# Nanobody design against avian profilin

The nanobody covered a largely helical surface of avian profilin, bordered by strand and loop residues, where aromatic and aliphatic side chains lay among polar and charged ones. All structures and outcomes here were computed, and none was tested experimentally.

Target sequence: MIQLQTLLNESLIRTKHVENAAAIAINEREVCASTSGFYVPPENAINLIYAFYKNLLQVRKEGLYFKQKHYKCVRADEHSIYLKNADGGLIVVKTKAFILIAMYRVGMYPSVCVEAVEKLGKTNTCTCVPACQWFTDWLCS

Starting nanobody: DVQLVESGGGLVQPGGSLRLSCAASESSFSDYVMAWYRQGPGEQRELVAVIDPKGETDYADSVKGRFTISRDNAKNMVYLLMSNLRPEDTAVYYCNRLTYGPWGQGTQVTVSS

Here is the predicted structure of the unmutated complex.
Amino acid sequence: MIQLQTLLNESLIRTKHVENAAAIAINEREVCASTSGFYVPPENAINLIYAFYKNLLQVRKEGLYFKQKHYKCVRADEHSIYLKNADGGLIVVKTKAFILIAMYRVGMYPSVCVEAVEKLGKTNTCTCVPACQWFTDWLCS
Amino acid sequence: DVQLVESGGGLVQPGGSLRLSCAASESSFSDYVMAWYRQGPGEQRELVAVIDPKGETDYADSVKGRFTISRDNAKNMVYLLMSNLRPEDTAVYYCNRLTYGPWGQGTQVTVSS
Repeated sequence: MIQLQTLLNESLIRTKHVENAAAIAINEREVCASTSGFYVPPENAINLIYAFYKNLLQVRKEGLYFKQKHYKCVRADEHSIYLKNADGGLIVVKTKAFILIAMYRVGMYPSVCVEAVEKLGKTNTCTCVPACQWFTDWLCS
Repeated sequence: DVQLVESGGGLVQPGGSLRLSCAASESSFSDYVMAWYRQGPGEQRELVAVIDPKGETDYADSVKGRFTISRDNAKNMVYLLMSNLRPEDTAVYYCNRLTYGPWGQGTQVTVSS
């Protein structure tokens, strides 16, 4: 089982166009991996879960706040939310088990960041549903 | 520009109840997903309840069965009915739009014998 922390670093940070990355476990409602020095406040993690399930229309209209900074919405649907502001951007991708977060700053290429996080979201590690109810491991099908 | 004013906090004994109120001055209030958050002493702010424009709700596990969020769109109000209060519910409670960043002053709830 590849650790999700290692995937964030190798798939995202190594592109040099992702400054920070994290993963939120949807069912556990908690951050389960993040790159060095990147803190995602628990309230922000839960807000992103609800952004997909309850708040997409408002995110499209008004963007959202993440870590006390406002981001304008570039696009949002049930699978991904792309956001930006003057300092950089925030790319959020929902899989069955995780919400993947990737941030880039001014000077990085947004298209590279987007491509990397979308590709990671399609891997078996990130698309699997949890195993049966007495396992805590996740299982690809 | 959204102004949200929380009220209804106070001192209550364990097992007691309180109803918190959140007044919004904005006429588009009924379109927003609204939430209650809390921050205890030395703790990080956590979401405790959410309610969408259709009235569908969800709760943090720590408060399920004890707290009820509701809204009155005609009055631009959100409420949090807290029952069977415990000392660990002691916190400043904040009302906000989901994913909105600016915070009000909040309302203090203290559960103590």

Numbering runs sequentially along each chain, not by an antibody scheme. Initially, CDR1 lay against target K54, N55, Q58 and E62, CDR2 against target R29, Y50 and K54, and CDR3 reached from target N47 to Y65. The framework covered target residues from Y39 to Y50. Each variant was built on and compared with the best design so far, called the reference. All mutations were in the binder.

1. V33N+E56D replaced a valine that rested against target K54 and N55 and a glutamate that grazed K54. The variant ranked far lower, so the starting design remained the reference. It could not be placed reliably on the target, leaving no contacts to explain the drop or separate the two mutations.

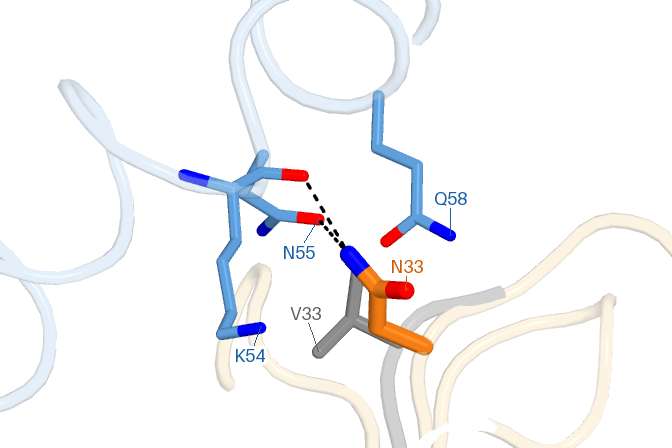
V33N, with the old side chain in gray, the new one in orange, and target K54, N55 and Q58 in blue. Throughout, dashed lines are the polar contacts of just the one model drawn; the discussion ignores those that don't recur across predictions.

2. D31I+Y100F changed an aspartate whose backbone hydrogen-bonded to target Q58 and a tyrosine lying against target Y65. The pair was computed to be strongly unfavorable and was dropped. I31 only brushed target K61, the backbone bond to Q58 passed to binder V33, and F100 stayed on Y65. A branched, nonpolar residue may have disturbed CDR1, though these modest changes hardly explained so large a loss.

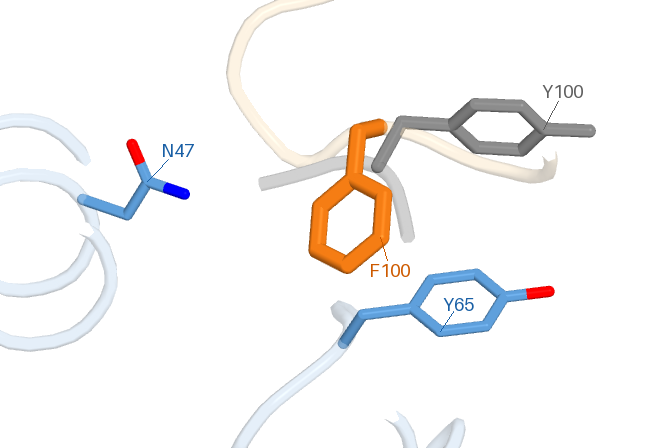
Y100F with target N47 and Y65.

3. M34V+T99G altered a methionine with no lasting target contact and a threonine that touched target N47 and L64, hydrogen-bonded to N55 and paired backbone to backbone with Y65. This variant ranked higher and became the reference. V34 stayed out of the interface, while G99 kept the backbone pairing. Binder L98 gained a backbone hydrogen bond to target N55, and binder Y32 lost its bond to target E62. Glycine may have let CDR3 settle more comfortably against the strand, although V34 could have helped from within the fold.

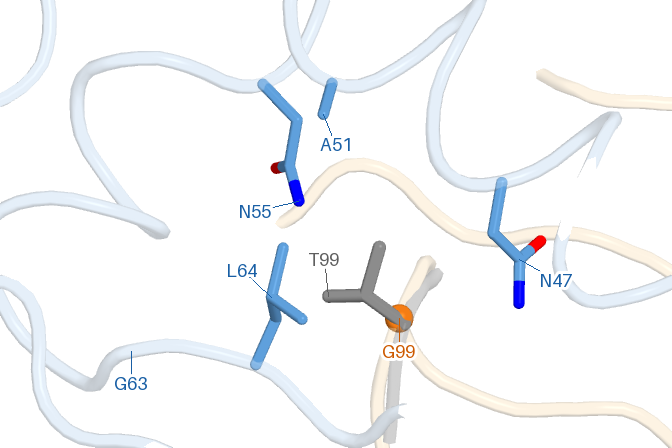
T99G with target N47, A51, N55, G63 and L64.

4. In D31L+V33Y, the outgoing aspartate had skimmed target Q58, and the valine had leaned on target K54 and N55. The mutations were predicted to diminish binding sharply and were not kept. No dependable binding mode emerged. Tyrosine may have been too bulky so close to the helix, but the leucine could also have been responsible.

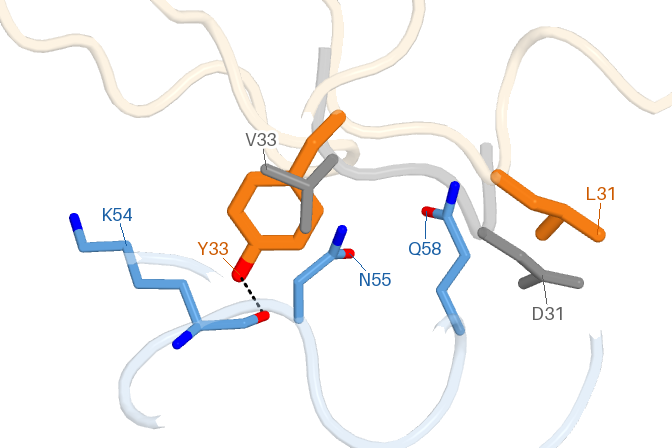
D31L+V33Y with target K54, N55 and Q58.

5. V50H+Y100V exchanged a valine seated against target Y50 and K54 and the tyrosine beside target Y65. Ranking far lower, the variant left the reference unchanged. Its position on the target was uncertain. Histidine perhaps fitted poorly where a small nonpolar group had met an aromatic ring and a lysine's carbon chain, and valine offered less reach at position 100.

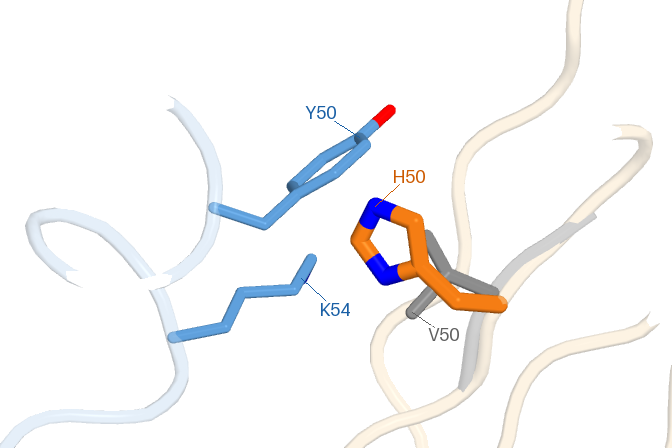
V50H with target Y50 and K54, the variant overlaid on the earlier design's pose.

6. E56W+G99Y replaced the glutamate at the fringe of target K54 and the glycine paired with the backbone of target Y65. This combination was computed to be highly unfavorable and was discarded. The complex had no well-defined arrangement. With the two backbones so close, there was plausibly no room for a ring at position 99, though the tryptophan's share was unknown.

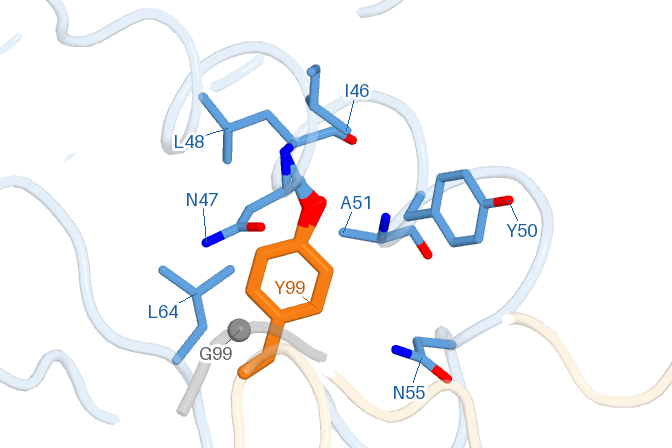
G99Y with target I46, N47, L48, Y50, A51, N55 and L64.

7. V50T+L98F changed two residues touching target Y50. The valine also met target K54, while the leucine met target N47 and N55, bonding to the latter through its backbone. Predicted binding was greatly diminished, and the reference stood. No trustworthy placement was found. Added polarity at position 50, added bulk at 98, or both may have spoiled the fit around the target tyrosine.

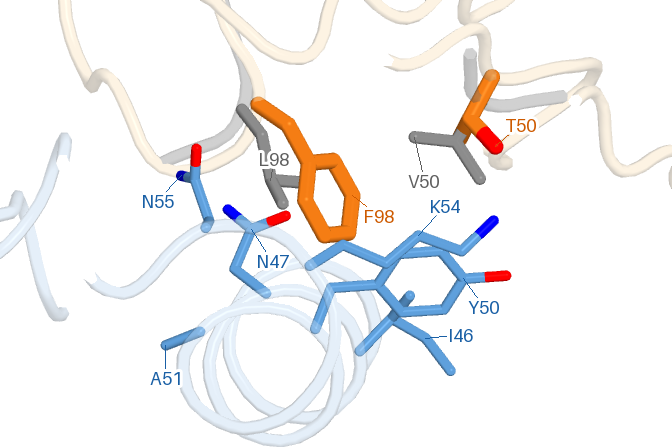
V50T+L98F with target I46, N47, Y50, A51, K54 and N55.

8. P53D+Y100L replaced a proline without persistent target contact and the tyrosine resting on target Y65. Computed to be favorable, the variant became the reference. D53 made no steady contact either, but L100 now lay against target Q58 and V59. Binder E56 gained a salt bridge to target K54, and the backbone of binder R97 bonded to target N55. Binder V50, D58 and L98 lost their packing against target K54, Y50 and N47, respectively. Leucine probably suited the aliphatic surface of Q58 and V59, though D53 may have contributed by adjusting CDR2.

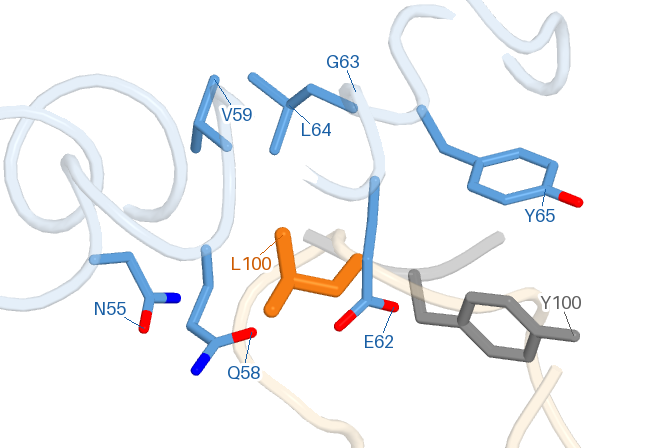
Y100L with target N55, Q58, V59 and E62 through Y65.

9. E56N+L100F altered the glutamate salt-bridged to target K54 and the leucine on target Q58 and V59. The result ranked much lower and was set aside. N56 scarcely reached K54, F100 lay against target Y65, and several neighboring contacts reverted to their earlier pattern. Leaving the Q58 and V59 patch was a likely cost, possibly compounded by the lost charge.

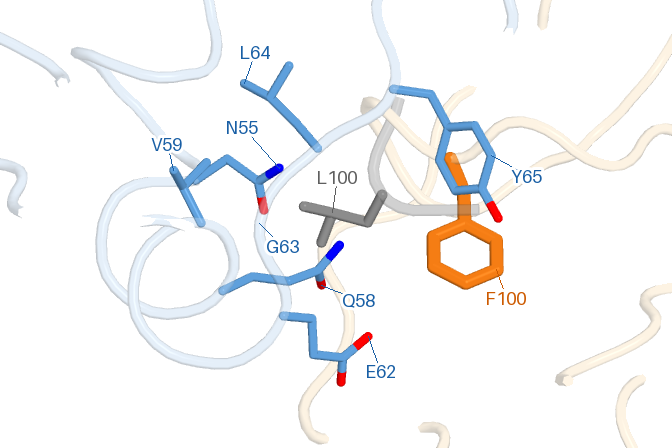
L100F with target N55, Q58, V59 and E62 through Y65.

10. D58F+L100S substituted an aspartate hydrogen-bonded to target Y50 and the leucine covering target Q58 and V59. The pair was predicted to diminish binding markedly and was not carried forward. F58 met target R29 and I46, while S100 only grazed target Q58 and Y65. The nanobody shifted, and despite new contacts elsewhere, its framework lost hydrogen bonds to target N47 and Y39. The new ring may have displaced it, and serine was probably too small to stand in for leucine.

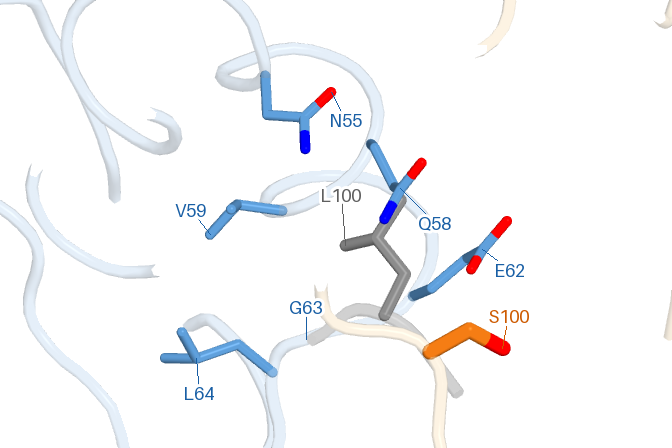
L100S with target N55, Q58, V59 and E62 through L64.

11. L98V+P102R changed a leucine against target Y50 and a proline against target Y65. It was computed to be very unfavorable, so the reference was retained. V98 touched target N47 instead of Y50 and took over the backbone bond to target N55 from binder R97. R102 found no steady partner. Losing nonpolar packing on both target tyrosines was the likely cause.

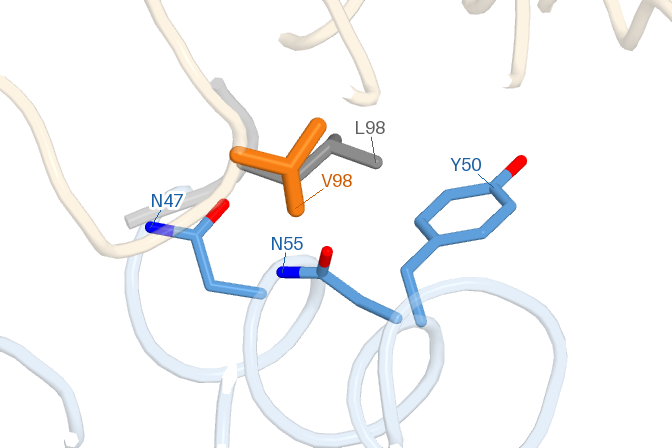
L98V with target N47, Y50 and N55.

12. D52G+P102Y replaced an aspartate salt-bridged to target K54 and the same proline on target Y65. This variant ranked far lower and was abandoned. Its binding geometry was unresolved. Glycine could not have kept the salt bridge, and tyrosine would have lacked proline's restraint on the backbone, so either might have mattered.

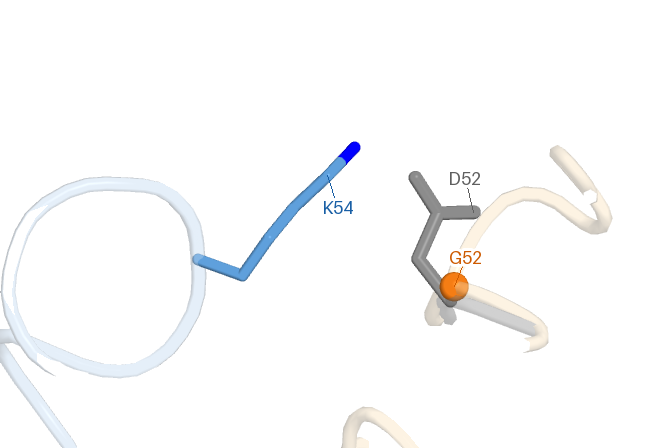
D52G with target K54, the variant overlaid on the earlier design's pose.

13. D31A+V33N changed two residues by then in only glancing contact, the aspartate with target Q58 and the valine with target K54 and N55. The pair was predicted to boost binding and gave the new reference. A31 still skimmed Q58, whereas N33 hydrogen-bonded to N55 and the backbone of K54. Binder E56 lost its salt bridge to K54. The amide seemed to suit these polar groups, but V33N had also been part of the much lower-ranked variant 1, so any benefit apparently depended on its partner mutation or the intervening changes.

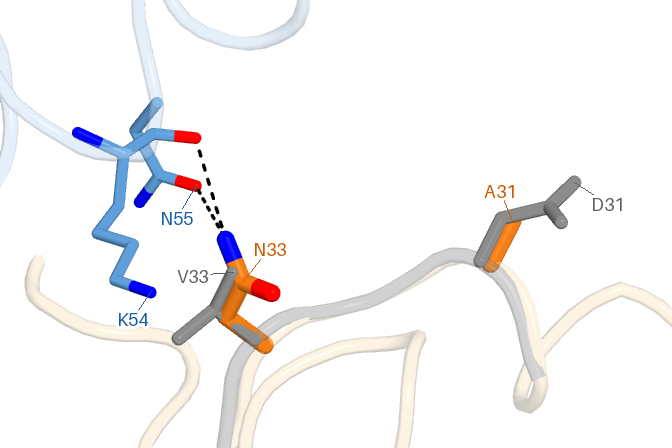
D31A+V33N with target K54 and N55.

14. Y32R+L100Q exchanged a tyrosine lying on target Q58 and the leucine spanning target Q58 and V59. Computed to be strongly unfavorable, it did not displace the reference. R32 hardly reached Q58, and Q100 kept Q58 but lost V59, although binder L98 gained contact with target N55. Flexible polar side chains probably covered this patch less well.

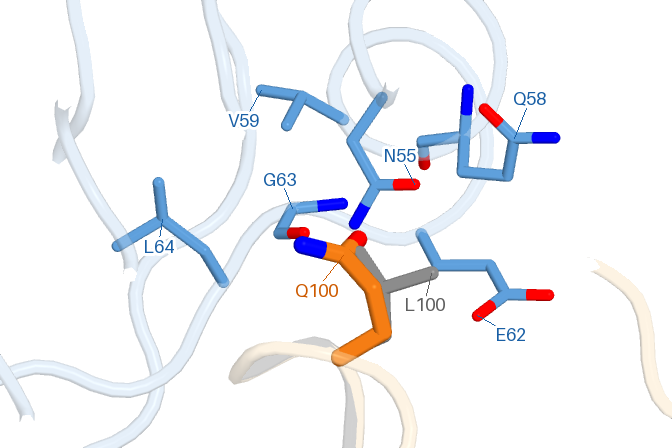
L100Q with target N55, Q58, V59 and E62 through L64.

15. R97K+L100R replaced an arginine salt-bridged to target E62 and, again, the leucine on target Q58 and V59. The variant ranked much lower and was dropped. K97 preserved the salt bridge, but R100 moved to target Y65. Despite gains elsewhere, binder G99 lost its backbone pairing with Y65, and binder W103 left target E43. Since the charge pair survived, disruption of CDR3 by R100 seemed the likelier cause.

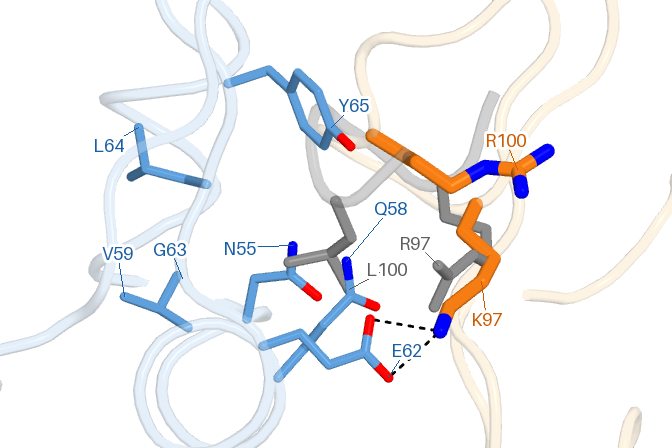
R97K+L100R with target N55, Q58, V59 and E62 through Y65.

The best design was variant 13, carrying D31A+V33N+M34V+P53D+T99G+Y100L. It ranked far higher than the starting nanobody, and its interface was predicted with confidence.

Final nanobody: DVQLVESGGGLVQPGGSLRLSCAASESSFSAYNVAWYRQGPGEQRELVAVIDDKGETDYADSVKGRFTISRDNAKNMVYLLMSNLRPEDTAVYYCNRLGLGPWGQGTQVTVSS

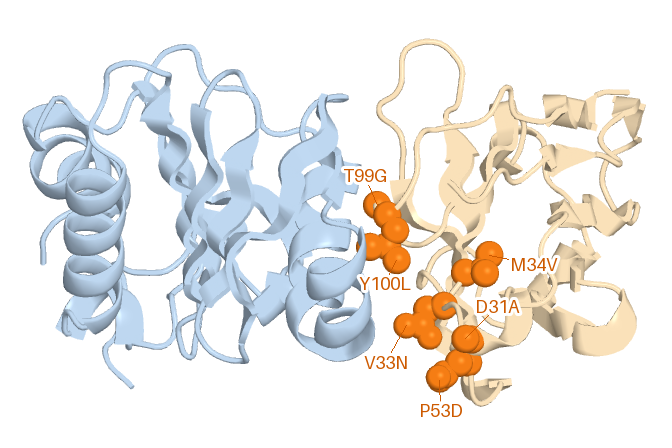
The final complex, with the target in pale blue, the binder in pale orange, and side chains that differ from the start as orange spheres.

Because mutations came in pairs, this target's preferences at single positions remained inferences. The predictions favored compact nonpolar binder residues: V50 and L98 on target Y50, L100 on target Q58 and V59, and P102 on target Y65, with G99 pairing with that strand's backbone. Binder Y32 added an aromatic contact with target Q58.

Around this packing, they favored matched polar partners: binder D52 for target K54, binder R97 for target E62, binder D58 for target Y50 and, in the final context, binder N33 for target N55 and the K54 backbone. Framework Y37, Q44, R45, L47 and W103 covered the target from Y39 to N47 but were never varied.

The predictions disfavored variants with aromatic rings at binder positions 33, 58, 98 or 99, polar residues at 50, or large aliphatic ones at 31. They also weighed against giving up binder Y32, D52 or P102, or trading L100 for an aromatic, polar or charged side chain.